The binder covers a patch of its target where lysines and arginines from helices, a strand and a loop lie alongside a tryptophan, a valine, a proline and a few small polar residues. The target is an AlpA family transcriptional regulator from Chelatococcus asaccharovorans, possibly a single domain of it, and the binder is an 80-residue minibinder that meets it through helices 1 and 3.

Target sequence: MPRTGLVRLKQILAPTGPLPLSKSTFWAKVKTGEFPQPVRLGGTTAWRAEEIWELINKRNPPTKTKR

Starting binder: SEEEEFSEEGEEAEINIYYLIWRIHQLKKSGEASEEFLRNLVQILKTLVQEFSEKYPDNPEVARELNRELYEVIYEVFFN

Predicted structure:
């Protein structure tokens, strides 16, 4: 997934993207404000890549959990 | 390619429906839209969900999820 610009849902969600969530779960979290709101560009719905990366890093921190 | 293109058309239609669902929730929450305007948007949403179900019957689970979201929107607009 690009680090800047706009990304579409297919580029965000698994299997083609890095976020292992269903479409319905993603949209539910957009509705509640937990996830970034979409932008509209020429009839296409997209998200800012930077905001999606911030979300991914927050939910899946780069450090391993200790046991 | 044709399989990929067909899937992409269905995905765009699904995303547009989810976008409208999101938009209706935002307008209800903000209080800026009249109930009549929200009801009109809900009617448009109902039509889009029905058309999606008819045009993309191969994925009935998606249609079921969109109908669930539609019922949630109806509840929020009319009961909350």
């Amino acid at each position: 997934m690009p680090r800047t610009g706009l990304v579409r849902l297919k580029q965000i969600l698994a299997p083609t993207g890095p976020l292992p969530l269903s479409k319905s779960t993603f949209w539910a979290k957009v509705k509640t404000g937990e996830f970034p709101q979409p932008v509209r560009l020429g009839g296409t719905t997209a998200w800012r890549a930077e905001e999606i990366w911030e979300l991914i890093n927050k939910r899946n921190p780069p450090t391993k959990t200790k046991r | 390619s044709e399989e990929e293109e067909f899937s992409e058309e269905g995905e765009e239609a699904e995303i547009n429906i989810y976008y409208l669902i999101w938009r209706i929730h935002q307008l209800k929450k903000s209080g800026e839209a009249s109930e009549e305007f929200l009801r009109n948007l809900v009617q448009i949403l109902k039509t889009l969900v029905q058309e999606f179900s008819e045009k993309y019957p191969d994925n009935p689970e998606v249609a079921r999820e969109l109908n669930r979201e539609l019922y949630e929107v109806i509840y929020e607009v009319f009961f909350n």

All structures and binding outcomes here are computed, and none has been tested by experiment. At each step, a script makes one or more swaps in the binder that is the running best, and they carry forward only if the variant scores above it.

## Step 1: Positions 26, 69 and 72

Q26→E/E69→W/E72→Y changes three neighbours of target K31. Q26 grazes it from helix 1, while E69 and E72 form salt bridges to it from helix 3.

The variant scores below the starting design and cannot be placed reliably on the target. Trading two acids for bulky rings beside a lysine may be the cost.

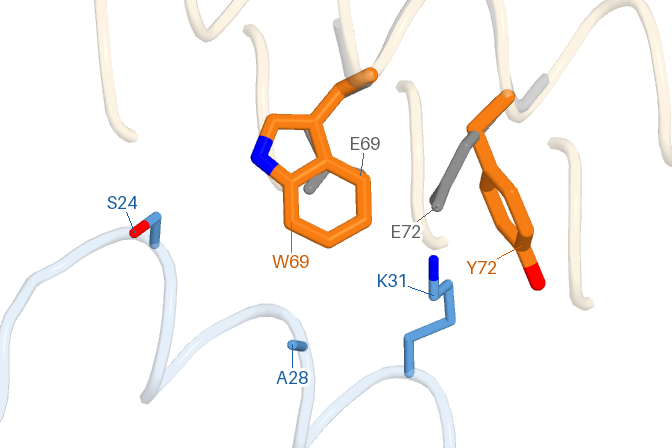
E69→W/E72→Y overlaid on the earlier pose, with old side chains gray, new ones orange and target S24, A28 and K31 blue. Throughout, dashed lines are the polar contacts of just the one model drawn; the text counts only contacts that most of the models share.

## Step 2: Positions 8, 14 and 15

Next comes E8→Q/E14→K/I15→S, on helix 1. E8 has no lasting partner, E14 pairs with target K23, and I15 rests against target L9 and T45.

This is a poorer predicted binder, with no dependable binding geometry. Repulsion between the new lysine and target K23 is one plausible cause.

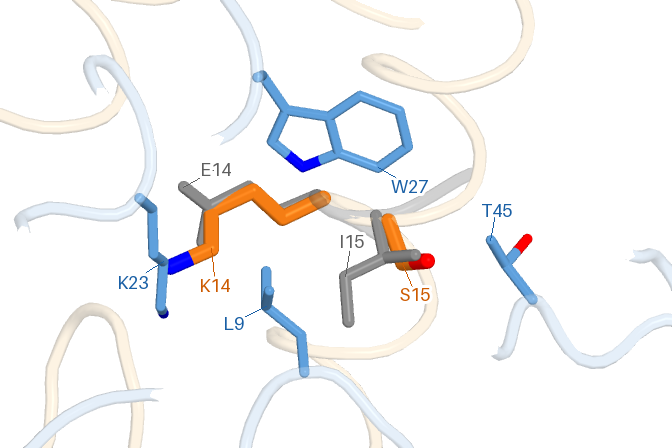
I15→S/E14→K overlaid on the earlier pose, near target L9, K23, W27 and T45.

## Step 3: Positions 11 and 15

E11→D/I15→D shortens the acid paired with target K23 and puts a charge where isoleucine touches target L9 and T45.

The pair is predicted to be helpful, and the variant becomes the running best. D15 takes over the bridge to K23, while D11 turns to target K10. Binder N16 gains hydrogen bonds to target T45 and the G43 backbone, and binder E12 trades target R8 for T44. An extra acid probably suits this basic patch, though neither swap is tested alone.

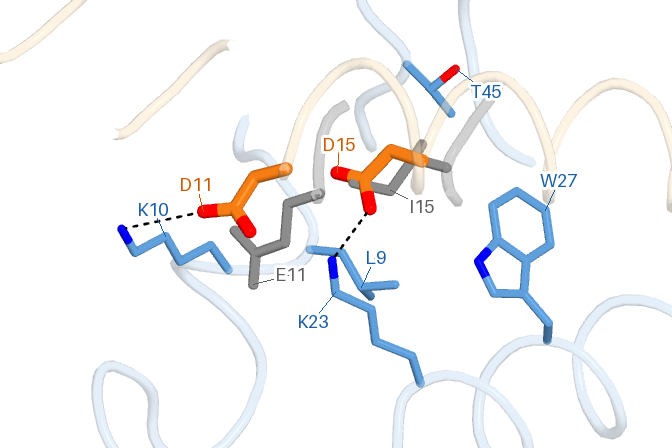
I15→D/E11→D among target L9, K10, K23, W27 and T45.

## Step 4: Positions 14 and 18

E14→Q/Y18→I neutralizes a partner of target K23 and replaces a ring lying against target S24 and W27.

The result scores far below the running best, and its position on the target is uncertain. The lost charge, a poor fit of branched isoleucine, or both could be responsible.

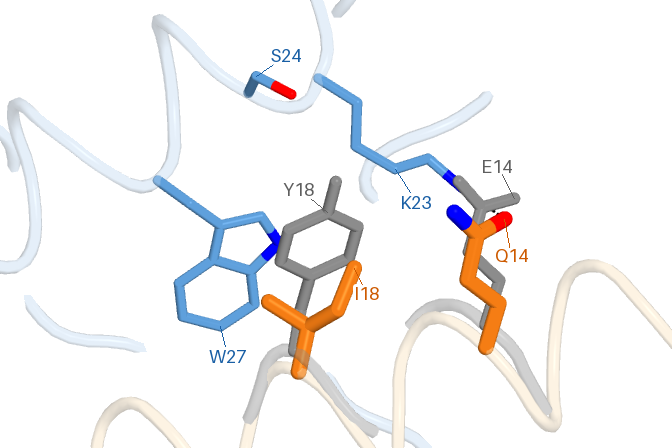
Y18→I/E14→Q beside target K23, S24 and W27.

## Step 5: Position 65

On helix 3, E65→Y replaces an acid that only brushes target S24.

The swap is predicted to be harmful. Tyrosine settles against S24, but binder N16 loses its bonds to target G43 and T45, and binder E12 returns from target T44 to R8. The ring may nudge helix 1 out of position.

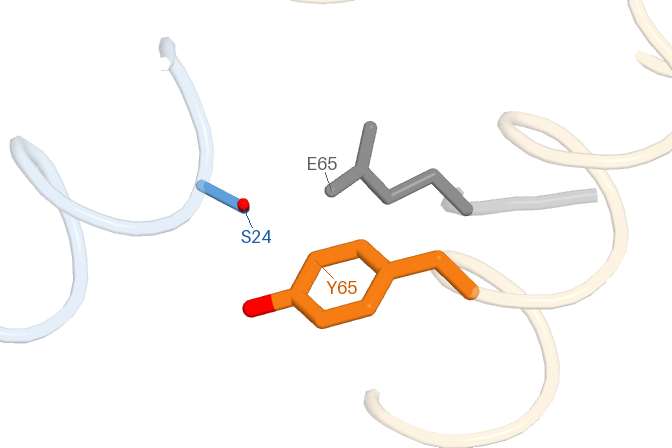
E65→Y next to target S24.

## Step 6: Positions 7, 15 and 18

In S7→D/D15→T/Y18→I, the outgoing serine skims target K10, the aspartate bridges to target K23, and the tyrosine covers target S24 and W27.

A far poorer predicted binder results, with no trustworthy placement. Threonine and isoleucine both branch near the backbone, which may suit this helix badly, and the missing acid could add to the cost.

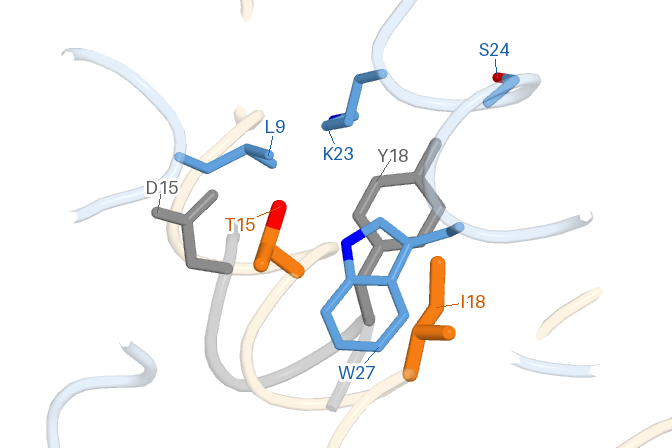
D15→T/Y18→I with target L9, K23, S24 and W27.

## Step 7: Positions 8, 18 and 25

E8→F/Y18→Q/H25→Q spans helix 1. E8 now pairs with target R8, Y18 lies on target S24 and W27, and H25 leans on target K31.

Together the swaps are predicted to be harmless, scoring about level, so the running best stays. F8 finds no stable partner and Q25 hardly reaches K31, but Q18 still touches W27 and hydrogen-bonds to K31. Elsewhere some packing is lost, while binder D15, N16 and I21 gain contacts. Gains may simply offset losses.

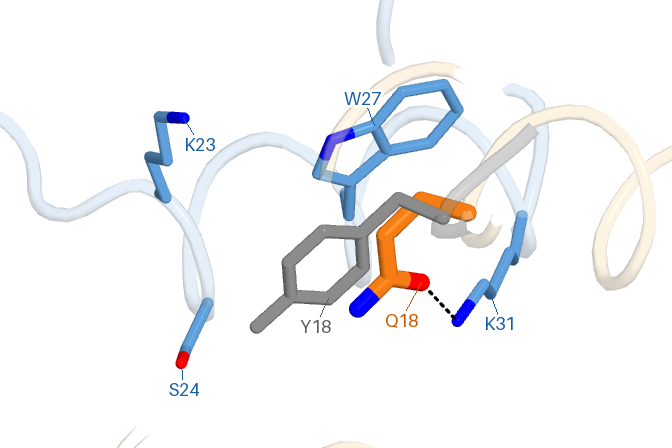
Y18→Q amid target K23, S24, W27 and K31.

## Step 8: Position 12

E12→R reverses the charge of a helix 1 residue that hydrogen-bonds to target T44.

It scores above the running best and takes its place. The new arginine sits close to target R8, a like charge, so the contacts do not explain the gain.

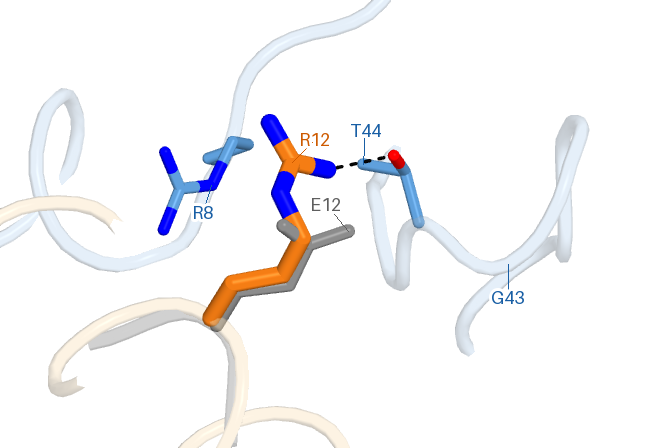
E12→R near target R8, G43 and T44.

## Step 9: Positions 18 and 22

Y18→H/W22→M alters two aromatics on helix 1. Y18 touches target W27, while W22 spreads across target W27, V30, K31, Q37 and P38.

The variant is a poorer predicted binder. H18 keeps W27, but M22 reaches only V30 and P38. Binder Q26 gains a bond to target Q37, while binder D15 loses target K23 and binder Y19 loses W27. Methionine probably cannot cover what the broad indole does, although H18 may share the blame.

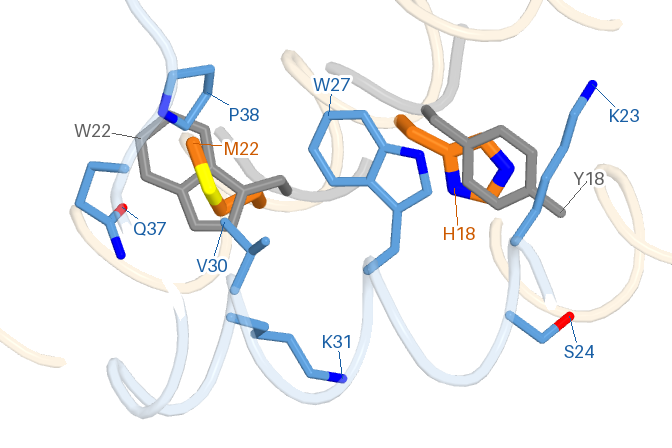
W22→M/Y18→H facing target W27, V30, K31, Q37 and P38.

## Step 10: Position 8

E8→V removes an acid that by now bridges to both R8 and K10 of the target.

This scores below the running best. Valine makes only glancing contact with R8, suggesting that the charge is useful here. Its loss is tolerated in step 7, but there it has only R8 as a salt-bridge partner, and other swaps may compensate.

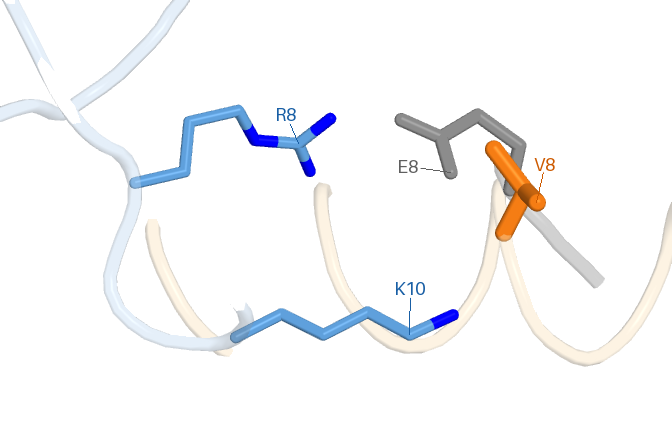
E8→V beside target R8 and K10.

## Step 11: Position 78

F78→L trims a helix 3 residue that has no persistent contact with the target.

The swap is predicted to be harmless but brings no clear gain, and is not kept. Leucine also stays off the interface, which likely explains the level result.

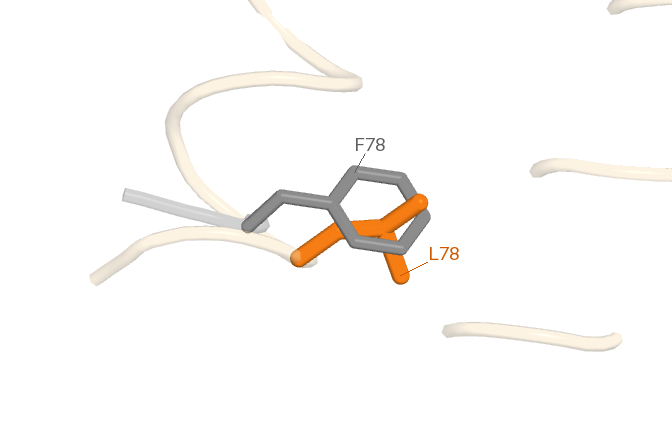
F78→L, with no target residue near enough to show.

## Step 12: Positions 8 and 14

E8→Q/E14→D neutralizes the partner of target R8 and K10, and shortens the glutamate that both lies along target K23 and pairs with its charge.

The combination is predicted to be very harmful. Q8 scarcely meets either former partner, and D14 keeps the salt bridge but loses the packing. New contact between binder D11 and K10 apparently cannot compensate. Reach at position 14 may matter alongside charge at position 8.

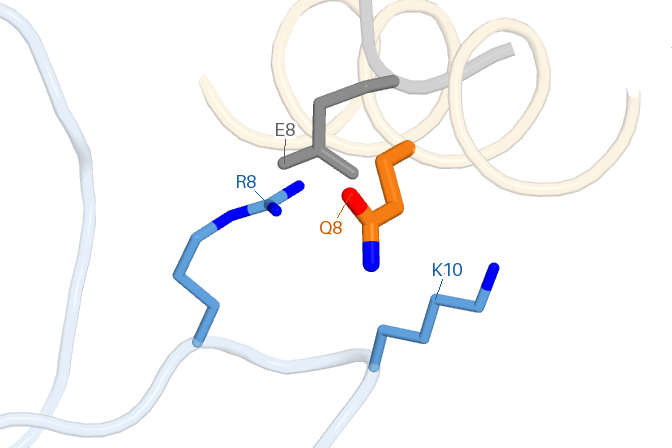
E8→Q with target R8 and K10.

## Step 13: Position 15

D15→T, this time alone, replaces an aspartate that now bridges to target R8 and K23.

The variant scores far below the running best. Threonine rests on target T45, and binder D11 picks up K23, but binder E8 loses target K10 and binder N16 loses target G43 and T45. The aspartate seems to hold a wider polar network in place.

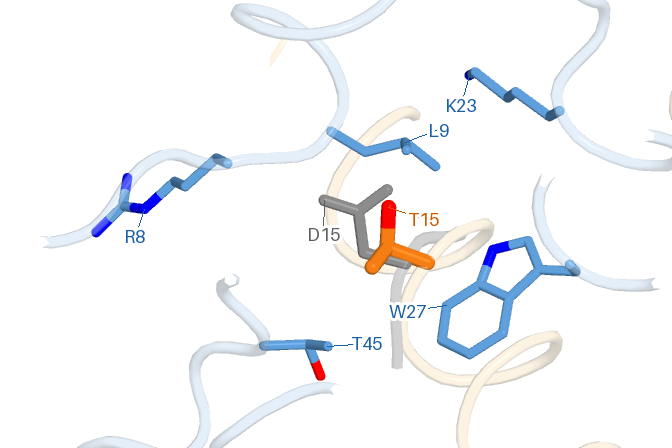
D15→T among target R8, L9, K23, W27 and T45.

## Step 14: Positions 14 and 19

E14→P/Y19→F removes a partner of target K23 and takes the hydroxyl off a ring nestled against target W27, P38, R40 and T45.

This is a far poorer predicted binder, and no reliable complex emerges. Proline probably disrupts helix 1 as well as deleting a salt bridge, so the hydroxyl's value remains unknown.

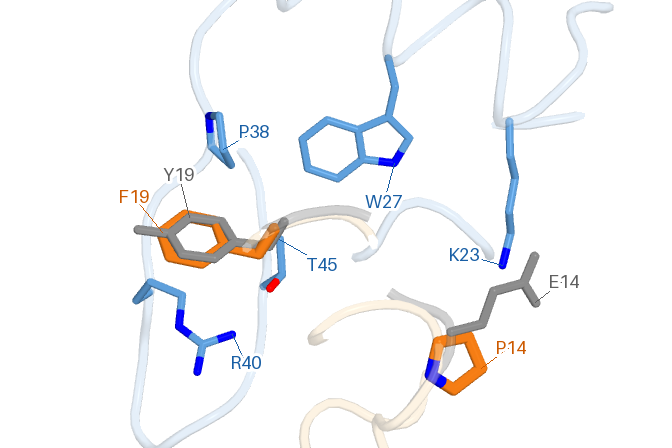
Y19→F/E14→P overlaid on the earlier pose, with target K23, W27, P38, R40 and T45.

## Step 15: Positions 25, 65 and 69

H25→G/E65→Q/E69→D involves both contacting helices. H25 rests on target K31, E65 touches and hydrogen-bonds to target S24, and E69 now only skirts that serine.

The variant is a better predicted binder and becomes the running best. G25 gives up K31, Q65 preserves the contacts with S24, and D69 adds a hydrogen bond to it. Binder D11 moves its salt bridging from target K10 to R8 and K23, while lying against K10. Fuller bonding around S24 may help, but no single swap can be credited.

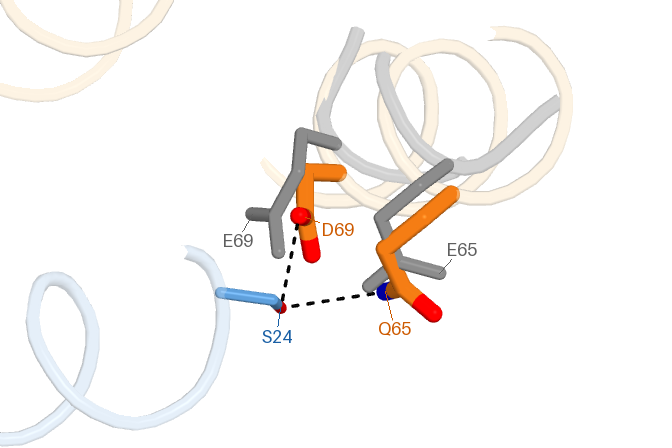
E65→Q/E69→D around target S24.

## Step 16: Position 16

N16→D puts an acid in place of the helix 1 amide that hydrogen-bonds to target R40, T45 and the G43 backbone.

The swap is predicted to be harmful. D16 forms a salt bridge with R40 but drops the other bonds, while binder D11 and Y18 gain contacts with target K23. Asparagine can donate hydrogen bonds as well as accept them, which this spot appears to value over charge.

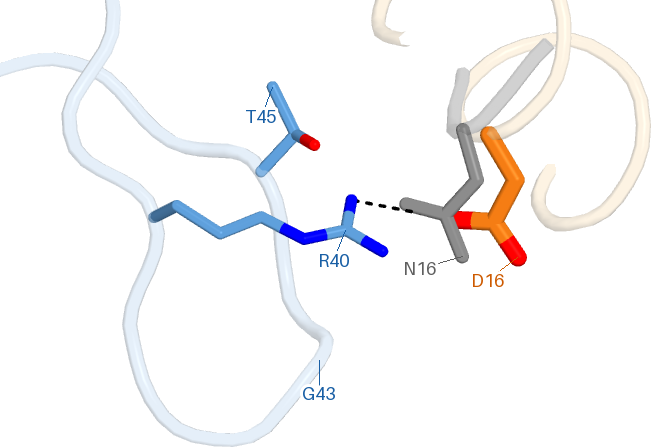
N16→D near target R40, G43 and T45.

## What this target wants

The best design comes from step 15 and scores far above the start. It carries E11→D/E12→R/I15→D/H25→G/E65→Q/E69→D.

Final binder: SEEEEFSEEGDRAEDNIYYLIWRIGQLKKSGEASEEFLRNLVQILKTLVQEFSEKYPDNPEVARQLNRDLYEVIYEVFFN

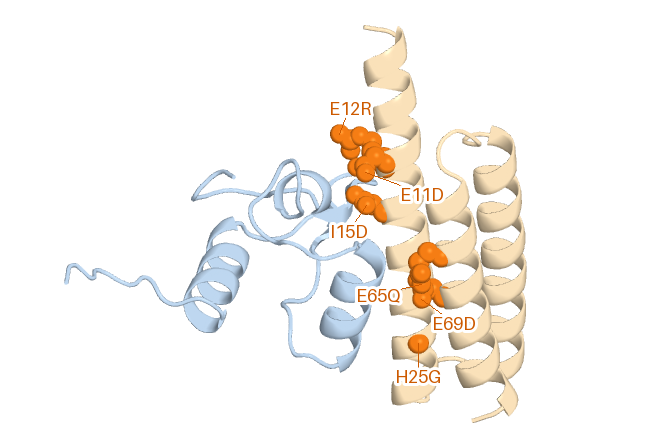
The whole final complex, with the target pale blue, the binder pale orange and side chains that differ from the start as orange spheres.

The predictions favor a run of acids on binder helix 1, namely E8, D11, E14 and D15, facing target R8, K10 and K23. Single swaps support D15 most strongly, and E8 as well. More negative charge is not always preferred: position 16 does better as asparagine, bonded to target R40, G43 and T45, and position 12 as arginine, which in the final model lies against target R8 and bonds to T44.

Further along, binder Y18, Y19 and W22 cover the surface around target W27 and P38. A broad ring appears favored at 22, while 18 accepts glutamine in one combination. On helix 3, polar Q65 and D69 hold target S24, and binder E76 pairs with target K31.

The predictions argue against valine at binder position 8, threonine at 15, aspartate at 16 and tyrosine at 65. Replacing E14, putting isoleucine at 18, shrinking W22 and adding rings at 69 and 72 also look unfavorable, although that evidence comes only from combined swaps.